# Designing a minibinder for 2-hydroxychromene-2-carboxylate isomerase

The target is 2-hydroxychromene-2-carboxylate isomerase, an enzyme from the bacterium Sphingobium xenophagum. Its binding site combines helices and loops, with nonpolar side chains, exposed backbone and several charged residues.

Target sequence: MTKTIDFYFDFISPFSYLAQVKLPDLARRTGCVIEYRPIDIPEAKIAAGNYGPSNREVVPKIKVMMADLERWAAKYEVPLTFPASFACSDWNCAALYARGQDQAEAFVTAAYHRIWGIGIDPRDQNELRGCAEDVGLDADALCEFVRSPAGQGEYRKARTQAYQRGVFGAPMMFVDDQIFWGNDRLDFLESYLLD

Starting binder, a helical protein of 63 residues: SIKDLVRLALWVLISNPDYLKMDKEERKKDFRELVEDLREAYPDEEEKEEIKEAGEELIKKMF

The two are predicted to dock like this:
């Protein structure tokens, strides 16, 4: 019986980018399928009651976080380039359009490559349109979906369902009754699936 | 790089639930304060200046 990995992601997350680098091959090796589920990280934190730390608590962690991102990117042999902005909501919504066209994996892979591999500005609609075209999607239809009340409604529904299920951040991978949080838990996810 | 470090600092702010409650000027002020705190955490004067410059650049570009 084919298992489904629910992959909760947000394009603002470099850690979700790192998880996407590995997940497709992991799913293939374990005979699983991936369901791509976009969220909004700040909103997920509010829903979970996880209010952020003060600036004084954040400063010591920033150097460690940067080093860890660089280590993972090097280990995974992928570029890591910070995007020119973090306005990724349209891209998250666009992933739902891509999912409806059975192109979620291709779109999410291409989108992460543009945003975190190349470091484009996610505010640039030409980048979003180009991403759609690269994976064979109708760029006009995708952008119309994102702007539409129906598309925004679908994205809002996806976020609400995630938070009701206990999603509090990204990346999070749900399979069976198991939850794995972070790209640094992919080895545990794989071990579980091979067991 | 120092530029990426300061961008990661901005990412941390954007990921904070409090950010959703702020208007543009509050976000800008909050980021300036974080950049100053980050700058003060570095002992090297050249790195301090790079942090300051990267912060000002992002304010112009993203705010």
């Amino acid at each position: 019986m084919t298992k489904t990995i629910d992959f909760y992601f947000d394009f603002i997350s470099p850690f979700s980018y790192l998880a996407q680098v590995k997940l497709p091959d992991l799913a293939r090796r374990t005979g699983c399928v991936i369901e791509y589920r976009p969220i909004d990280i700040p909103e997920a934190k509010i829903a979970a009651g996880n209010y952020g730390p003060s600036n004084r608590e954040v400063v010591p962690k920033i150097k460690v976080m940067m080093a860890d991102l660089e280590r993972w990117a090097a280990k995974y042999e992928v570029p890591l380039t910070f995007p020119a902005s973090f306005a990724c909501s349209d891209w998250n919504c666009a992933a739902l359009y891509a999912r409806g066209q059975d192109q979620a994996e291709a779109f999410v892979t291409a989108a992460y490559h543009r945003i975190w591999g190349i470091g484009i500005d996610p505010r640039d609609q030409n980048e979003l349109r180009g991403c759609a075209e690269d994976v064979g999607l109708d760029a006009d239809a995708l952008c119309e979906f994102v702007r539409s009340p129906a598309g925004q409604g679908e994205y809002r529904k996806a976020r609400t369902q995630a938070y009701q299920r206990g999603v509090f951040g990204a990346p999070m991978m749900f399979v069976d009754d198991q939850i794995f949080w972070g790209n640094d838990r992919l080895d545990f996810l794989e071990s579980y699936l091979l067991d | 790089s120092i530029k990426d470090l300061v961008r990661l600092a901005l990412w941390v702010l954007i990921s904070n639930p409090d950010y959703l409650k702020m208007d543009k000027e509050e976000r800008k002020k909050d980021f300036r304060e974080l950049v100053e705190d980050l700058r003060e955490a570095y002992p090297d004067e050249e790195e301090k200046e790079e942090i300051k410059e990267a912060g000002e650049e992002l304010i112009k570009k993203m705010f």

All structures and outcomes here are predictions, with no affinity measurements behind them.

The binder's first helix lies against target Ile62, Met65 and Met66, and reaches target Phe82 and Phe86 in a loop. Its second helix meets target Pro42, Lys45 and Ile46. Each variant is made from the working design, the best so far, and compared with it.

## The first helix and its surroundings

What happens when binder aspartate 4 changes to glutamine and aspartate 37 to lysine?

The pair is predicted to be slightly beneficial, and both substitutions enter the working design. Gln4, in the first helix, rests against target Met66 and Phe82 as the aspartate did. Lys37, in the third helix, only grazes target Val59. Elsewhere, binder Val12 trades target Val58 for Arg56 and Ile62. An uncharged amide may suit the nonpolar neighbors of position 4, but this variant cannot separate the two substitutions.

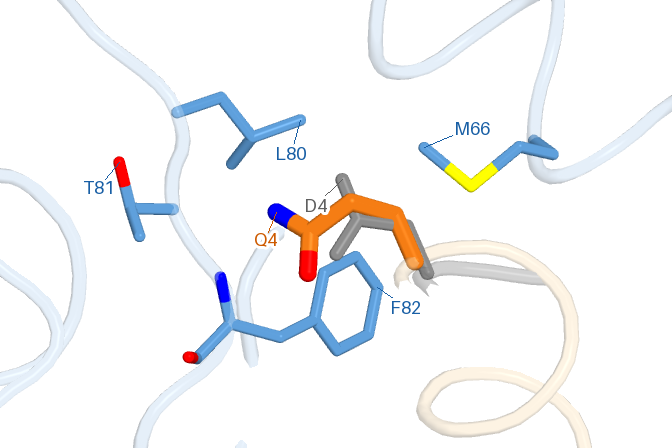
Binder aspartate 4 to glutamine, with the old side chain gray, the new one orange, and target Met66, Leu80, Thr81 and Phe82 blue. The close-ups each come from a single predicted structure, whose polar contacts are dashed; some don't hold up in repeat predictions, and the text doesn't count them.

How does changing binder asparagine 16 to aspartate, in the loop after the first helix, affect the complex?

It is predicted to be neutral, so Asn16 stays. The asparagine only brushes target Ser54 and Arg56, whereas the aspartate hydrogen-bonds to Ser54 and lies against Arg56. A carboxylate must shed water to make such contacts, and that cost may cancel the gain.

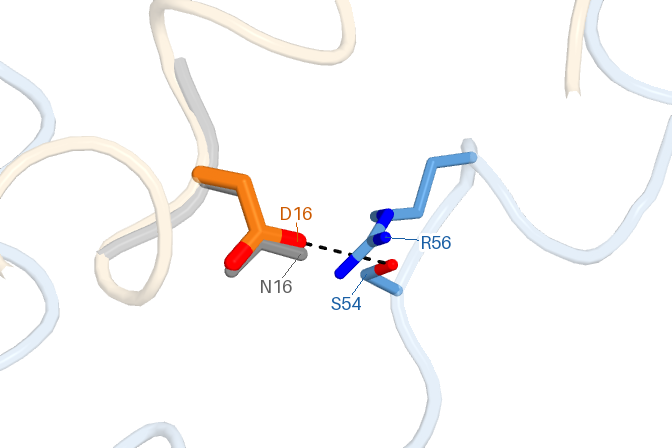
Binder asparagine 16 to aspartate, beside target Ser54 and Arg56.

What follows from changing tryptophan 11 to phenylalanine in the binder's first helix?

The variant is about level by the score, and Trp11 is retained. Tryptophan hydrogen-bonds to the backbone of target Ile12 and contacts Ile12, Pro14, Phe15, Met65 and Phe86. Phenylalanine has no ring NH to donate that bond and also loses target Phe15 and Met65, but it fits against Ile12, Ser13, Pro14 and Phe86. A smaller aromatic ring apparently serves about as well.

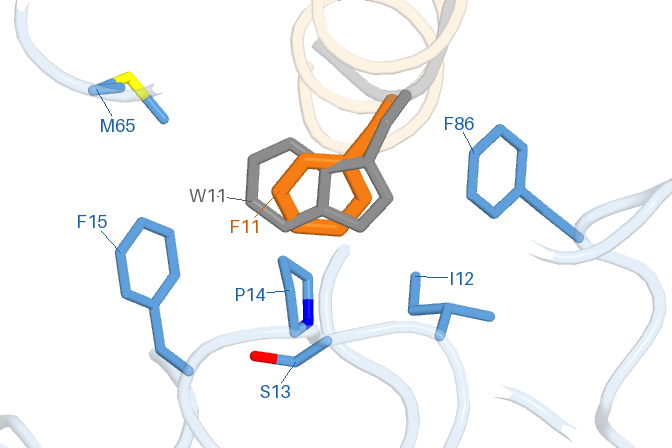
Binder tryptophan 11 to phenylalanine, among target Ile12, Ser13, Pro14, Phe15, Met65 and Phe86.

Further along that helix, what is the effect of changing leucine 13 to alanine?

The predicted effect is negligible, and the leucine remains. Alanine gives up the leucine's contact with target Arg56, while binder Arg7 gains a hydrogen bond to the backbone of target Ala84. Either the lost contact is worth little or adjustments elsewhere offset it.

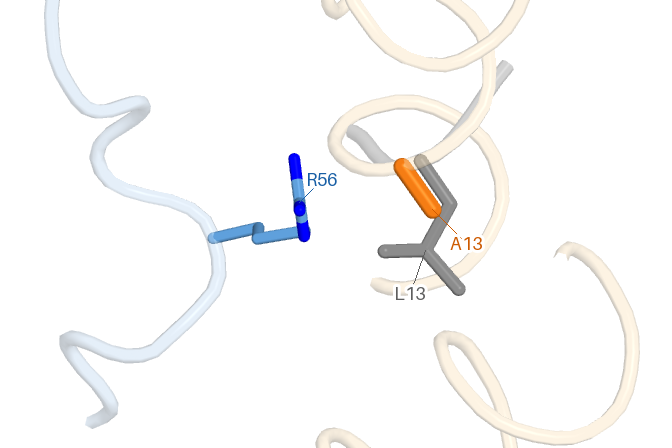
Binder leucine 13 to alanine, near target Arg56.

Suppose binder leucine 8 changes to tyrosine and proline 17 to valine. How does the design fare?

The pair is predicted to destabilize the complex and is dropped. In the first helix, Tyr8 meets the same target residues as leucine: Ile62, Met65, Met66, Leu69 and Phe82. In the second, Val17 keeps target Lys45 and Ile46 and adds Pro42 and Tyr51. Binder Trp11, however, loses target Met65, and binder Val12 loses target Arg56 and Ile62. A bulky ring with a hydroxyl may fit the nonpolar patch poorly, or proline may be helping to shape the start of its helix.

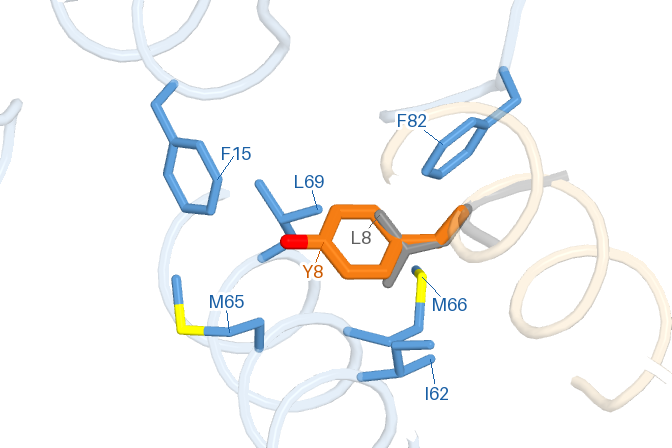
Binder leucine 8 to tyrosine, with target Phe15, Ile62, Met65, Met66, Leu69 and Phe82.

What does changing binder glutamine 4 back to aspartate do, with Lys37 still present?

The reversal is predicted to be neutral, and the working design keeps Gln4. Either side chain sits against target Met66 and Phe82. This weakens the idea that removing the charge at position 4 explains the earlier slight gain, though it does not prove that Lys37 was responsible.

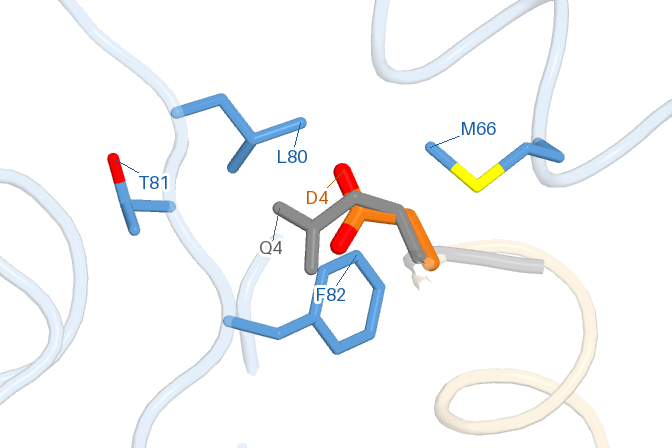
Binder glutamine 4 to aspartate, beside target Met66, Leu80, Thr81 and Phe82.

## Around the target's helices

In the loop after the binder's third helix, what comes of changing tyrosine 42 to glutamine?

The substitution is computed to be slightly favorable and is carried forward. Tyrosine leans on target Lys63, which glutamine scarcely reaches, and binder Val12 loses its contact with target Ile62. These contacts do not explain the improvement.

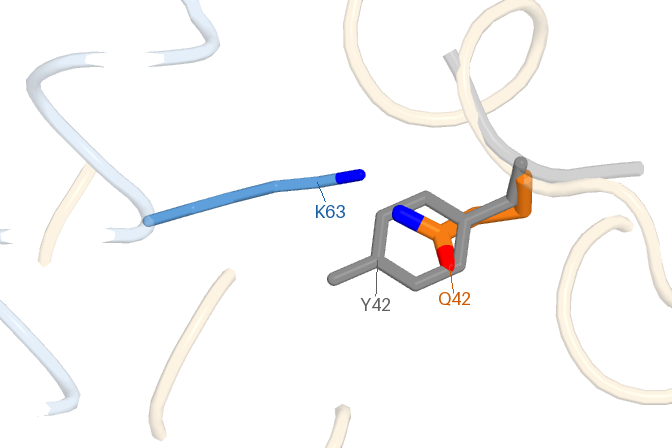
Binder tyrosine 42 to glutamine, next to target Lys63.

How does the binder respond to changing tryptophan 11 to phenylalanine, aspartate 30 to threonine and methionine 62 to tyrosine?

The combination is predicted to be neutral, and none of it is kept. Phe11 again gives up the hydrogen bond to target Ile12 while staying against Pro14 and Phe86. Position 30, in the third helix, has no persistent target contact in either form. In the fourth helix, binder Tyr62 keeps the methionine's contact with target Ser85 and adds Phe86. The result fits the earlier tolerance of phenylalanine, although opposing effects could be hidden.

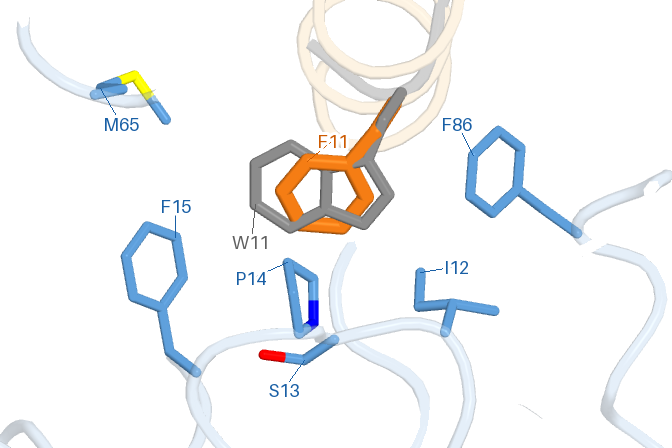
Binder tryptophan 11 to phenylalanine, with target Ile12, Ser13, Pro14, Phe15, Met65 and Phe86.

What if the only substitution is binder proline 17 to arginine?

The score is essentially unchanged, so Pro17 stays. Arginine keeps target Ile46 and exchanges Lys45 for Tyr51, while binder Asn16 gains a hydrogen bond to the backbone of target Gly52. Proline thus seems replaceable. That casts some suspicion on Tyr8 in the earlier pair, though valine need not behave like arginine.

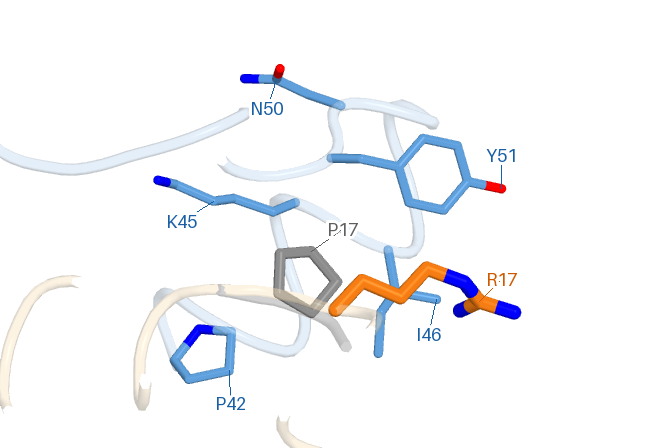
Binder proline 17 to arginine, near target Pro42, Lys45, Ile46, Asn50 and Tyr51.

Within the binder's first helix, what results from changing glutamine 4 to leucine, tryptophan 11 to tyrosine and serine 15 to phenylalanine?

The predicted effect is strongly negative, and the variant is discarded. The binder can no longer be placed reliably on the target, so there are no new contacts to interpret. In the working design, Gln4 hydrogen-bonds to the backbone of target Leu80 and Phe82, Trp11 to that of target Ile12, and the backbone of Ser15 to target Lys45. Leucine cannot form side-chain hydrogen bonds, tyrosine places its donor differently from tryptophan, and phenylalanine needs far more room than serine. Any of these could contribute.

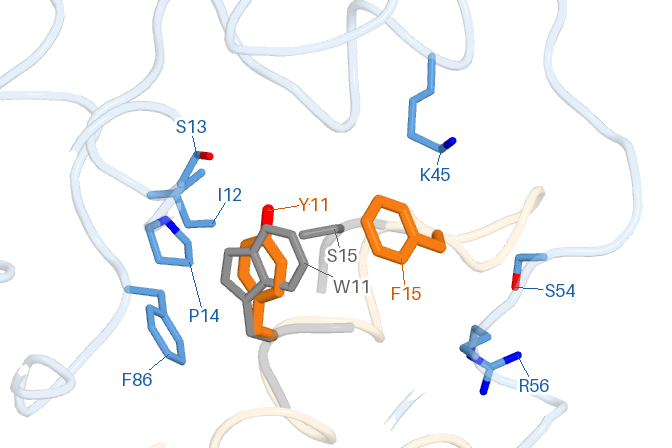
Binder tryptophan 11 to tyrosine and serine 15 to phenylalanine, with target Ile12, Ser13, Pro14, Lys45, Ser54, Arg56 and Phe86.

Near the start of the same helix, how does leucine 5 to methionine compare?

It is computed to make little difference, and Leu5 remains. Leucine sits against target Lys63 and Met66, whereas methionine only skims these and Ile62. The backbone of binder Ser1 gains a hydrogen bond to target Glu70, which may help balance the looser packing.

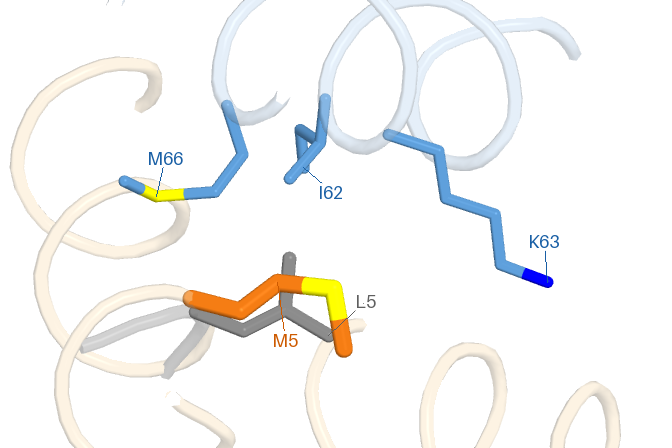
Binder leucine 5 to methionine, beside target Ile62, Lys63 and Met66.

What is the outcome of changing binder serine 15 to threonine, leucine 20 to valine and glutamine 42 to phenylalanine?

The variant is superior by the score, and all three substitutions join the working design. Thr15, at the end of the first helix, preserves the backbone hydrogen bond to target Lys45 and adds contact with Ile41. Val20, in the second helix, draws back from target Pro42, while Phe42 restores fuller contact with target Lys63.

Threonine's extra methyl group may fill a small nonpolar space, and a phenyl ring can lie along the hydrocarbon part of a lysine. Yet tyrosine also contacted target Lys63 and was slightly inferior to glutamine, so that contact alone is a weak explanation. The gain belongs to the set.

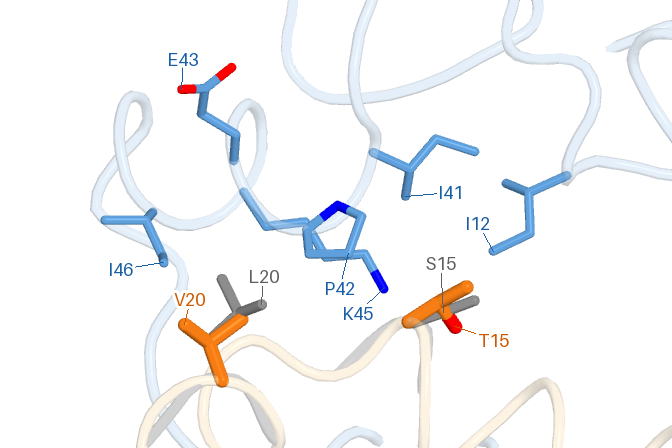
Binder serine 15 to threonine and leucine 20 to valine, with target Ile12, Ile41, Pro42, Glu43, Lys45 and Ile46.

What happens with alanine 9 to leucine, tryptophan 11 to phenylalanine and leucine 13 to alanine, all in the binder's first helix?

Together they are predicted to be deleterious and are not adopted. Leu9 makes fuller contact with target Ile62 than alanine did. Phe11 loses target Phe15, Met65 and the hydrogen bond to Ile12, and Ala13 loses the leucine's contact, now with target Glu57. The latter two substitutions were each neutral in an earlier working design, so crowding by Leu9 is plausible. It is also possible that separately tolerated losses add up.

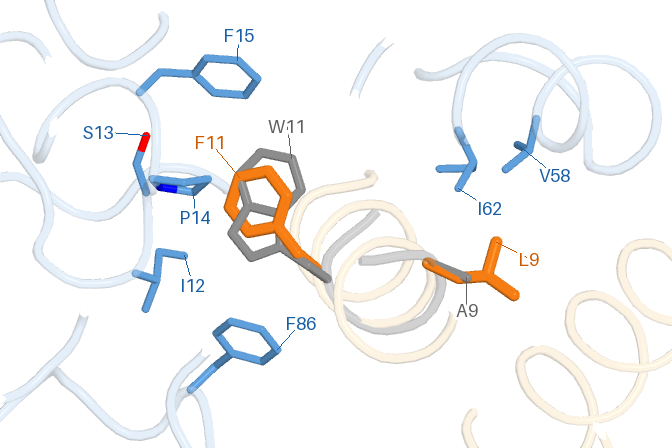
Binder tryptophan 11 to phenylalanine and alanine 9 to leucine, with target Ile12, Ser13, Pro14, Phe15, Val58, Ile62 and Phe86.

## The target's Phe82 loop and the interface rim

Near the end of the binder's fourth helix, what does methionine 62 to asparagine do?

It is predicted to stabilize the complex and is kept. Methionine lies against target Ser85 and Phe86, while asparagine instead hydrogen-bonds to the backbone of Ala84. On the same target loop, binder Arg7 gains a hydrogen bond to the Phe82 backbone and contact with Pro83, and binder Gln4 reaches Thr81. Made alone, this substitution earns the credit. A short amide probably suits the exposed backbone and may help the binder settle along the loop.

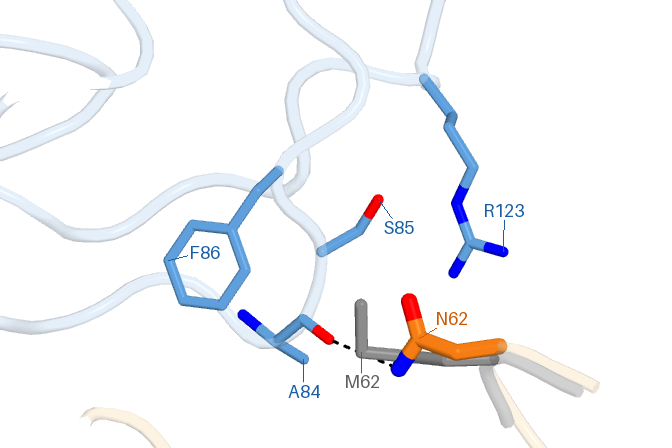
Binder methionine 62 to asparagine, near target Ala84, Ser85, Phe86 and Arg123.

How does the design respond to tyrosine 19 to phenylalanine, in the binder's second helix?

The predicted effect is slightly positive, and Phe19 is carried forward. Neither ring has a lasting contact with the target, but binder Val12 gains target Arg56 and binder Val20 gains target Pro42. Removing the hydroxyl may act indirectly, by adjusting the binder's own packing.

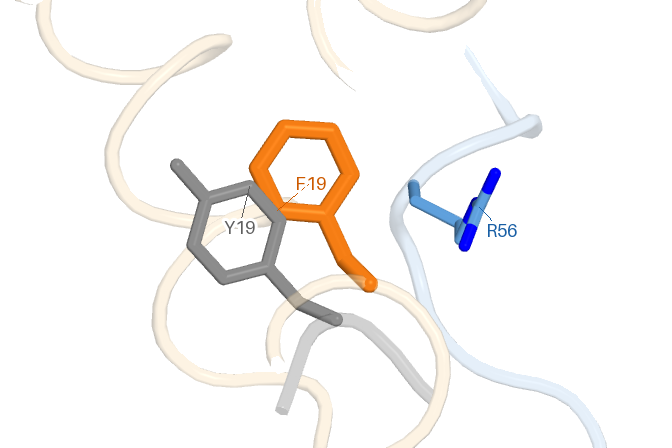
Binder tyrosine 19 to phenylalanine, shown with target Arg56.

What follows when binder arginine 7 changes to methionine, asparagine 16 to aspartate and aspartate 18 to isoleucine?

The combination is computed to be unfavorable, and the working design stands. Met7 contacts target Phe82 and Phe86, but lacks the arginine's hydrogen bond to the Phe82 backbone and its contacts with Pro83 and Ala84. Binder Gln4 also loses its hydrogen bond to target Leu80. Asp16 gains a hydrogen bond to target Ser54 and a salt bridge with Arg56, while Ile18, in the second helix, loses a faint contact with target Tyr51. Since Asp16 alone was neutral earlier, disrupted bonding to the target loop is a reasonable explanation, though Ile18 may share the responsibility.

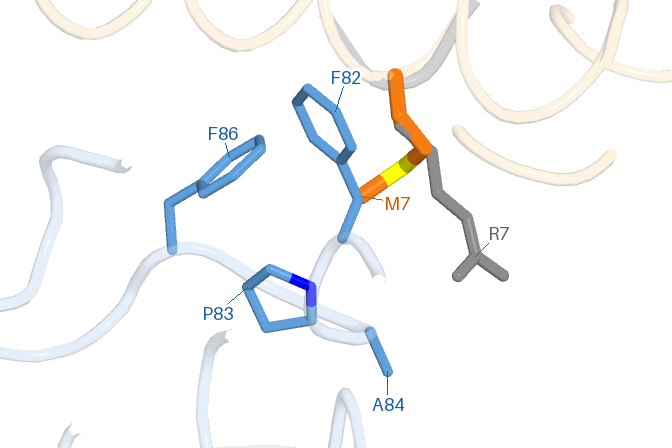
Binder arginine 7 to methionine, beside target Phe82, Pro83, Ala84 and Phe86.

## The whole interface

The best design overall carries aspartate 4 to glutamine, serine 15 to threonine, tyrosine 19 to phenylalanine, leucine 20 to valine, aspartate 37 to lysine, tyrosine 42 to phenylalanine and methionine 62 to asparagine. It is far superior to the start by the score, and its interface is predicted with confidence.

Final sequence: SIKQLVRLALWVLITNPDFVKMDKEERKKDFRELVEKLREAFPDEEEKEEIKEAGEELIKKNF

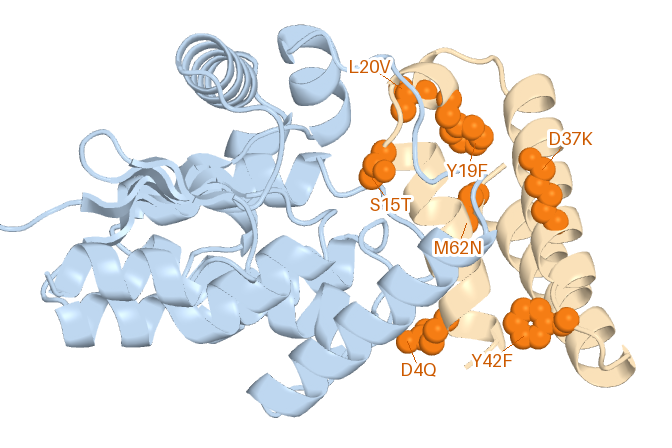
The final complex, with the target pale blue, the binder pale orange and the side chains that differ from the start as orange spheres.

The predictions favor a first helix that carries the interface on a nonpolar face. Binder Leu5, Leu8 and Val12 cover the target patch of Ile62, Met65 and Met66, while binder Leu10 and Ile14 meet target Phe86. Binder position 11 suits an aromatic ring against target Pro14 and Phe86, with phenylalanine alone doing about as well as tryptophan. Position 15 accommodates a small residue, serine or threonine, whose backbone bonds to target Lys45.

Along the target loop from Leu80 to Ala84, the predictions favor polar side chains that hydrogen-bond to backbone. The evidence is clearest for binder Asn62, suggestive for Arg7 and weak for Gln4. At the rim, binder position 17 accepts proline or arginine, and Phe19 helps slightly without direct contact.

The combinations to avoid put larger residues at binder positions 8, 9 or 15, or nonpolar ones at 4 or 7, although none of these substitutions was tested alone. Added contact is not enough by itself, as aspartate at binder position 16 makes new polar bonds without any predicted gain.